Design review of a nanobody against a CdiI immunity protein domain-containing protein

The nanobody covered a mostly helical surface of its target, a CdiI immunity protein domain-containing protein from Gammaproteobacteria. There, a helix and loop near the start of the sequence met helical segments near its end, presenting hydrophobic side chains among glutamates and lysines. All structures and binding outcomes here were computed predictions, and none was measured.

Target sequence: MSNDKLNELLMIINEPKFFDFLLHINIDDALDKRDGDEFEKQWLNSFNKIKNICFPDDCIEIINRIREASFKLSFKVCGDSDISAYISDDFEMISKCLLLNDSECWPLSYLLNRYLKGEFPG

Starting nanobody: EVQLVESGGGLVQPGRSLTLSCAASGFTVSDYFVGWYRQAPGKQRELVAAIIGSFIVYADSVKGRFTISRDNAKNSIYLQMNSLRPEDTALYYCAAGPNPFGGGDHYWGQGTQVTVSS

Residues are numbered sequentially along each chain, not by an antibody scheme. Each variant was made from the running best and compared with it.

1. F55->M/A59->Y changed CDR2, where F55 lay against target E8, L9, I12, L98, L112 and L116, and A59 grazed target K117. The calculation strongly disfavored the pair, and the starting design stayed the running best. The variant could not be placed reliably. Losing an aromatic ring from a leucine-rich patch was a plausible cause, though the added bulk at position 59 may also have mattered.

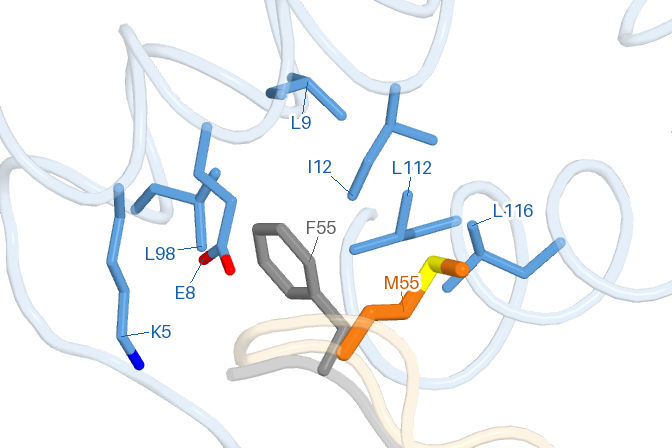
F55->M is laid onto the earlier pose, with the old side chain in gray, the new one in orange and target residues, including L9, I12, L112 and L116, in blue. In every panel, a dashed line is a polar contact in that particular model; the description keeps to bonds found in a majority of the models.

2. N99->Y/P100->A altered CDR3, where N99 hydrogen-bonded to the backbone of target P16 and P100 had no lasting contact. This variant outperformed the start in silico and became the running best. Y99 rested on target E15 and P16, and the A100 backbone hydrogen-bonded to E15, while binder F101 lost its packing against target I12 and E15. A ring suits a proline surface, and alanine has the backbone NH that proline lacks, so either swap could have helped.

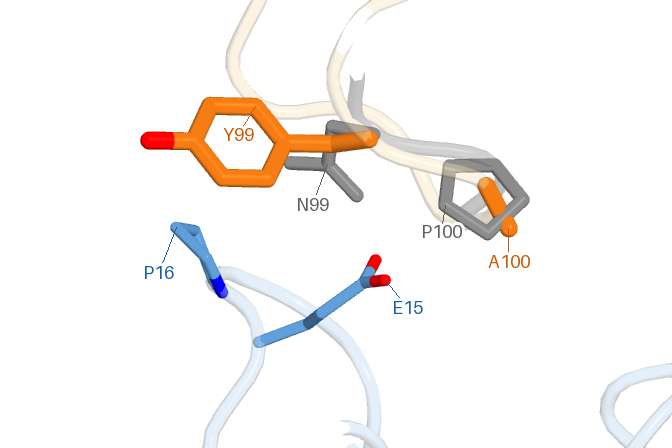
N99->Y/P100->A is shown beside target E15 and P16.

3. V57->T put a hydroxyl on a CDR2 side chain that leaned on target L116 and K117. The swap was computed to be unfavorable and was dropped. T57 kept those contacts and hydrogen-bonded to the side chain and backbone of target N113. Elsewhere, binder F101 reached target K117 and binder Y99 left target E15. The new bonds may not have repaid the cost of stripping water from the hydroxyl.

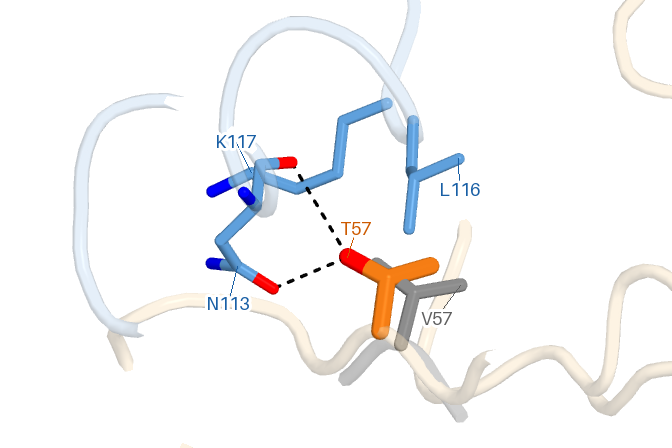
V57->T is shown with target N113, L116 and K117.

4. Y58->D replaced a CDR2 tyrosine that only brushed target N113 and K117. The calculation favored it, and D58 was carried forward. The aspartate touched the same residues just as lightly, and binder F55 lost contact with target L9. A negative charge near K117 may have helped, but the contacts did not explain the gain.

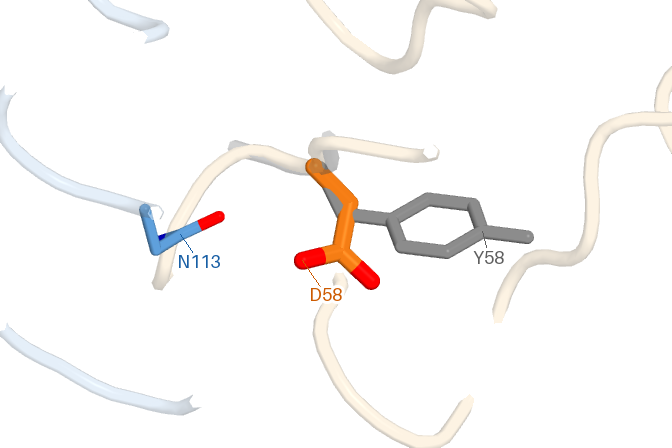
Y58->D appears next to target N113.

5. S54->M exchanged a CDR2 serine that hydrogen-bonded to target K5 and E8, and also to E8 through its backbone. By the model, the variant was less likely to bind, and serine stayed. M54 kept the backbone bond and lay along target D4, K5 and E8, while binder F55 regained target L9. A greasy side chain was probably a poor trade for a hydroxyl among these charged residues.

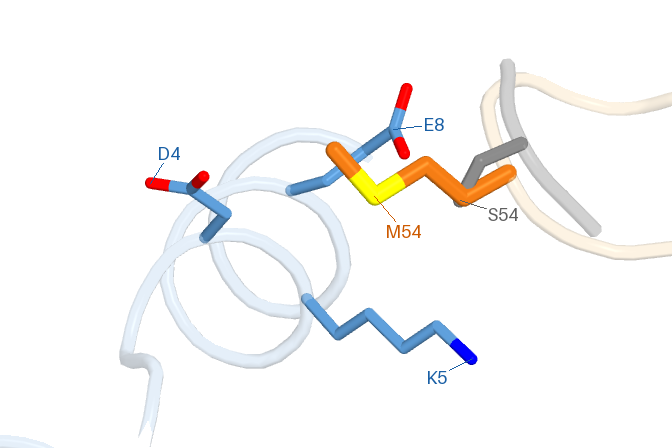
S54->M is drawn with target D4, K5 and E8.

6. S54->Q put a longer polar side chain in place of the same serine, the partner of target K5 and E8. It underperformed in silico and was set aside. Q54 lay against E8 and bonded to it through both side chain and backbone, but made no bond to K5. Polarity alone seemed insufficient, perhaps because a long, flexible side chain costs more to hold still.

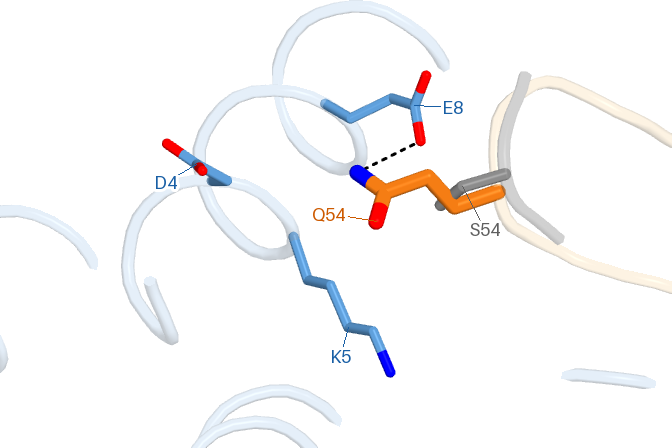
S54->Q is drawn with target D4, K5 and E8.

7. F101->G removed a CDR3 ring that contacted target I12, E15, F18 and L116, at a position whose backbone bonded to E15. The swap was computed to be highly unfavorable and was not kept. G101 made a backbone-to-backbone hydrogen bond with target L116. Binder L47, F55 and A100 picked up target K117, L9 and F18, respectively, while binder Y99 lost target E15. These rearrangements apparently could not replace the ring's hydrophobic packing.

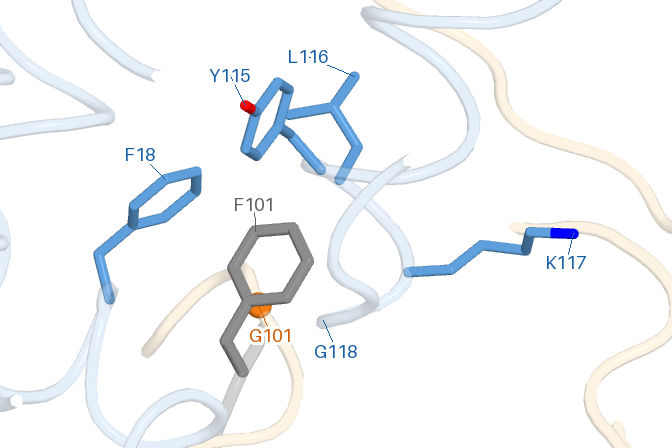
F101->G is shown with the old binder laid onto the new pose, near target F18, Y115, L116, K117 and G118.

8. I52->W enlarged a CDR2 residue seated on target I12 and L116. The model rated the variant far less likely to bind, so I52 remained. No dependable binding arrangement emerged. The indole was probably too large for the space that isoleucine occupied.

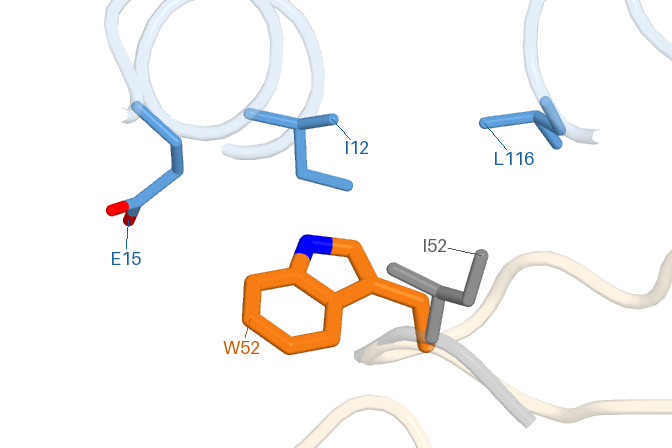
I52->W appears with target I12, E15 and L116.

9. V57->H/A59->E changed the valine then resting on target N113, L116 and K117, along with the alanine at the edge of K117. The pair underperformed by a wide margin in silico and was discarded. The model could not settle on a placement for it. Histidine may have fitted the valine's site poorly, but its effect could not be separated from the glutamate's.

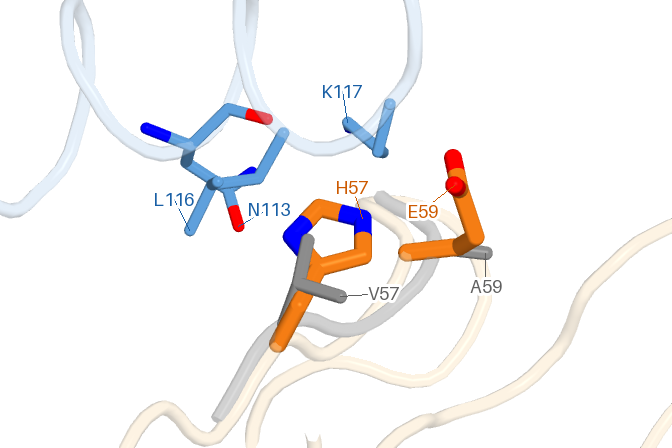
V57->H/A59->E is laid onto the earlier pose beside target N113, L116 and K117.

10. Y32->F/S54->G removed hydroxyls from CDR1 and CDR2. Y32 had lain against target M11, I12 and E15 and hydrogen-bonded to E15, while S54 had bonded to target K5 and E8. The calculation heavily disfavored the variant, and neither swap was kept. F32 had no stable contact, and G54 made only a backbone bond to target K5. Losing polar anchors on this stretch was the likely cause, though each swap's share was unknown.

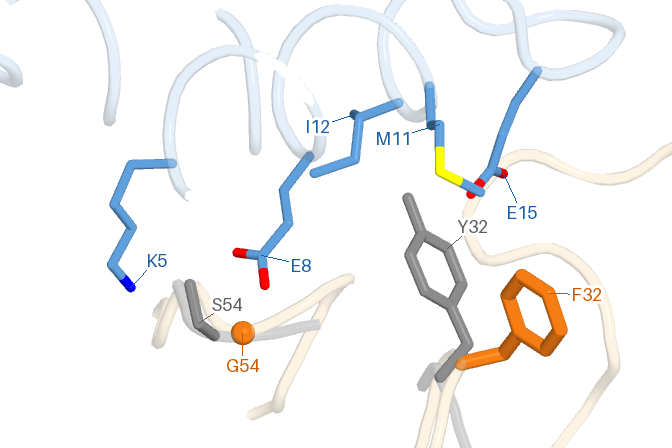
Y32->F/S54->G is shown with target K5, E8, M11, I12 and E15.

11. F33->Y added a hydroxyl to a CDR1 ring that had no consistent contact with the target. The variant greatly outperformed the running best in silico and took its place. Y33 lay against target E15 and hydrogen-bonded to it. Binder F55 regained target L9, and binder F101 gained target K17 and K117 while giving up its backbone bond to E15. Binder I52 lost target I12, and binder S54 lost its bond to target K5. The hydroxyl probably gave the glutamate a well-placed donor, and the shifted packing may have added to the benefit.

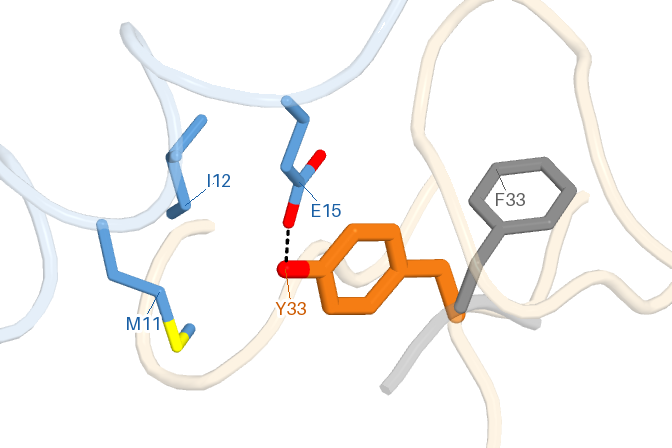
F33->Y is drawn beside target M11, I12 and E15.

12. F101->G was made again, with the ring now lying on target K17, F18, L116, K117 and G118. By the model, binding became much less likely, and F101 was retained. Glycine held no lasting contact, and binder F55 lost a contact with target K5. The ring thus appeared important both with and without Y33.

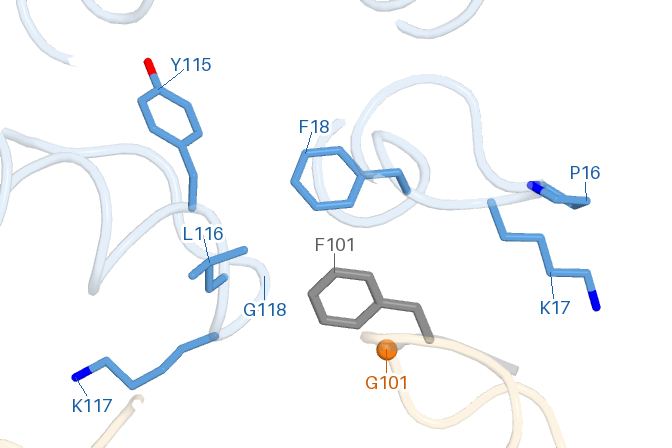
F101->G is shown among target residues including K17, F18, L116, K117 and G118.

13. D58->Y restored the original tyrosine where the aspartate's backbone now hydrogen-bonded to target N113 and K117. The swap was computed to be roughly neutral, and the running best kept D58. Y58 retained the backbone bond to N113, and binder framework residue K63 bonded to the backbone of target S109. Aspartate's earlier advantage seemed to depend on context, perhaps because this position now engaged through its backbone.

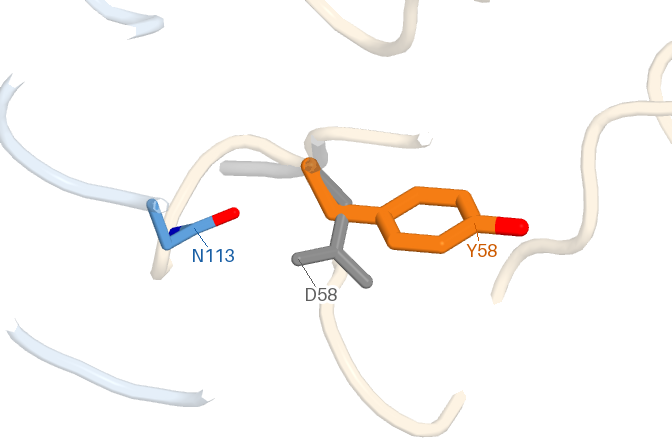
D58->Y appears next to target N113.

14. Y99->W enlarged the CDR3 ring that covered target E15 and P16. It was strongly disfavored by the calculation, and tyrosine stayed. W99 only skimmed E15, while binder F101 lost target K17 and binder F55 lost target K5. The larger ring presumably could not sit as tyrosine had, so aromatic character alone was not enough.

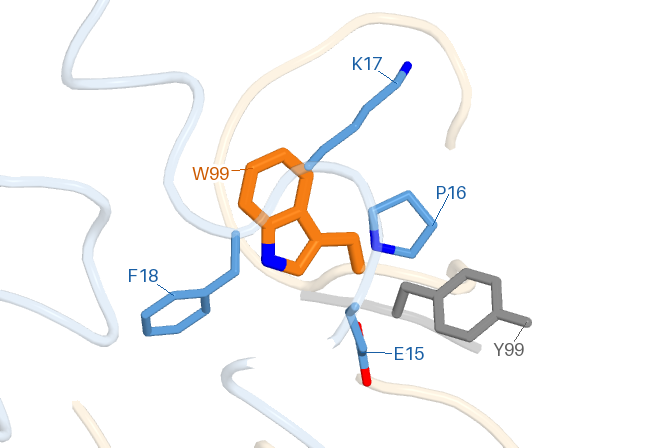
Y99->W is drawn with target E15, P16, K17 and F18.

15. D58->Q/Y99->D changed both the residue whose backbone bonded to target N113 and K117 and the ring on target E15 and P16. The combination was computed to be very unfavorable and was dropped. Q58 kept the backbone bond to N113, D99 hardly reached E15, and binder L47 met target K117. Lost ring packing and repulsion from E15 made D99 the likelier culprit, although neither swap was tested alone.

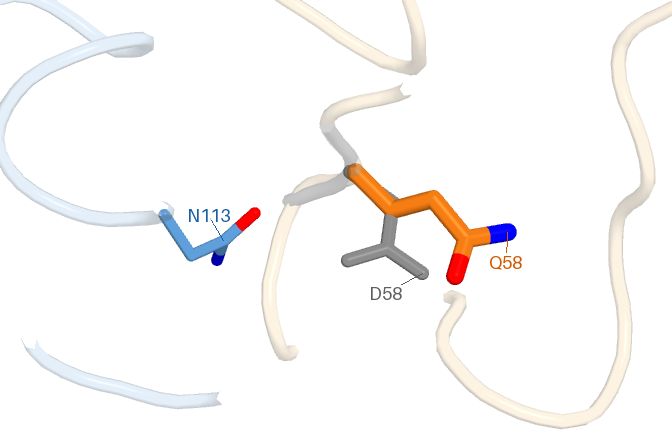
D58->Q is shown beside target N113.

16. A59->P stiffened the CDR2 backbone at a residue in marginal contact with target K117. The variant underperformed in silico, so alanine remained. P59 was equally peripheral, but binder D58 lost its backbone bond to target K117, binder V57 left target N113, and binder F55 left target L9. Proline may have distorted the segment that positioned these neighbors.

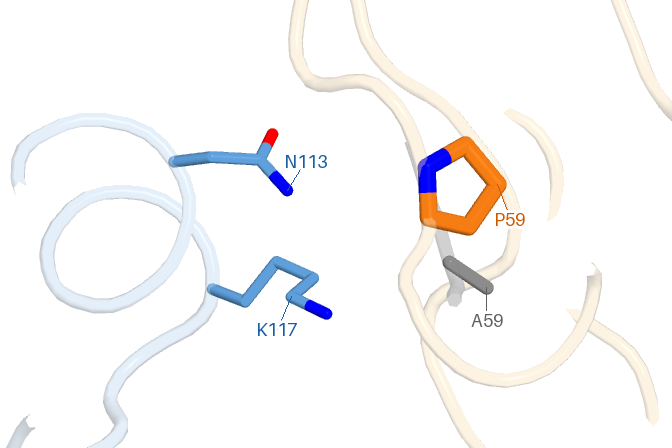
A59->P appears with target N113 and K117.

17. F101->E put a carboxylate in place of the ring on target K17, F18, L116, K117 and G118. The model judged this variant far less likely to bind, and it was not adopted. It had no trustworthy docked position. As with glycine, lost hydrophobic packing was the probable cause, and the nearby target lysines apparently did not compensate.

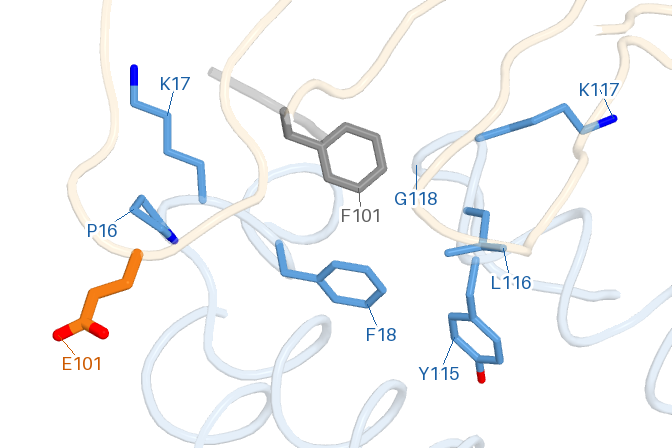
F101->E is laid onto the earlier pose near target residues including K17, F18, L116 and K117.

The best design overall was variant 11, which carried F33->Y/Y58->D/N99->Y/P100->A. It far outperformed the starting nanobody in silico, and its interface was predicted with confidence.

Final nanobody: EVQLVESGGGLVQPGRSLTLSCAASGFTVSDYYVGWYRQAPGKQRELVAAIIGSFIVDADSVKGRFTISRDNAKNSIYLQMNSLRPEDTALYYCAAGPYAFGGGDHYWGQGTQVTVSS

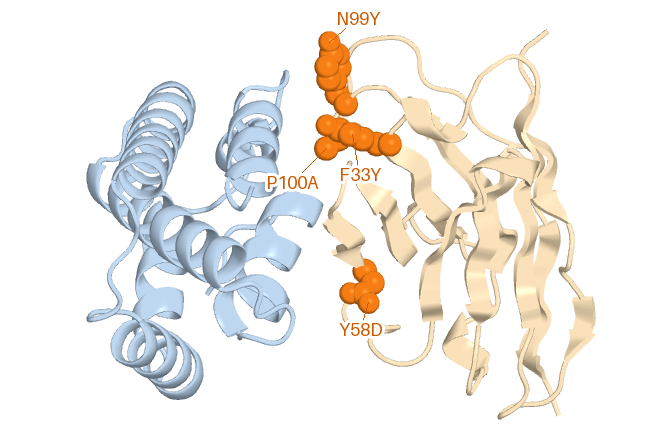
The final complex is shown with the target in pale blue, the binder in pale orange and the side chains that differ from the start as orange spheres.

The predictions favored a binder that surrounded target L116 with hydrophobic side chains. Binder F101, spanning target F18 and L116, had the clearest support. Binder F55 filled the patch of target L9, I12, L98, L112 and L116, although it was never changed alone. The aliphatic I52 and V57 completed this cluster, with isoleucine preferred to tryptophan and valine to threonine.

Around that core, the predictions favored hydroxyls facing the target's glutamates: a small serine at binder position 54 for target E8, and tyrosine at binder position 33 for target E15. Binder Y99 suited target E15 and P16, with A100 offering a backbone bond beside it. Binder D60 formed a salt bridge with target K117 but was untested, and binder position 58 ultimately accepted aspartate or tyrosine about equally. The swaps to avoid, by the model, were tryptophan at 52 or 99, long side chains at 54, added polarity at 57, proline at 59 and loss of the ring at 101.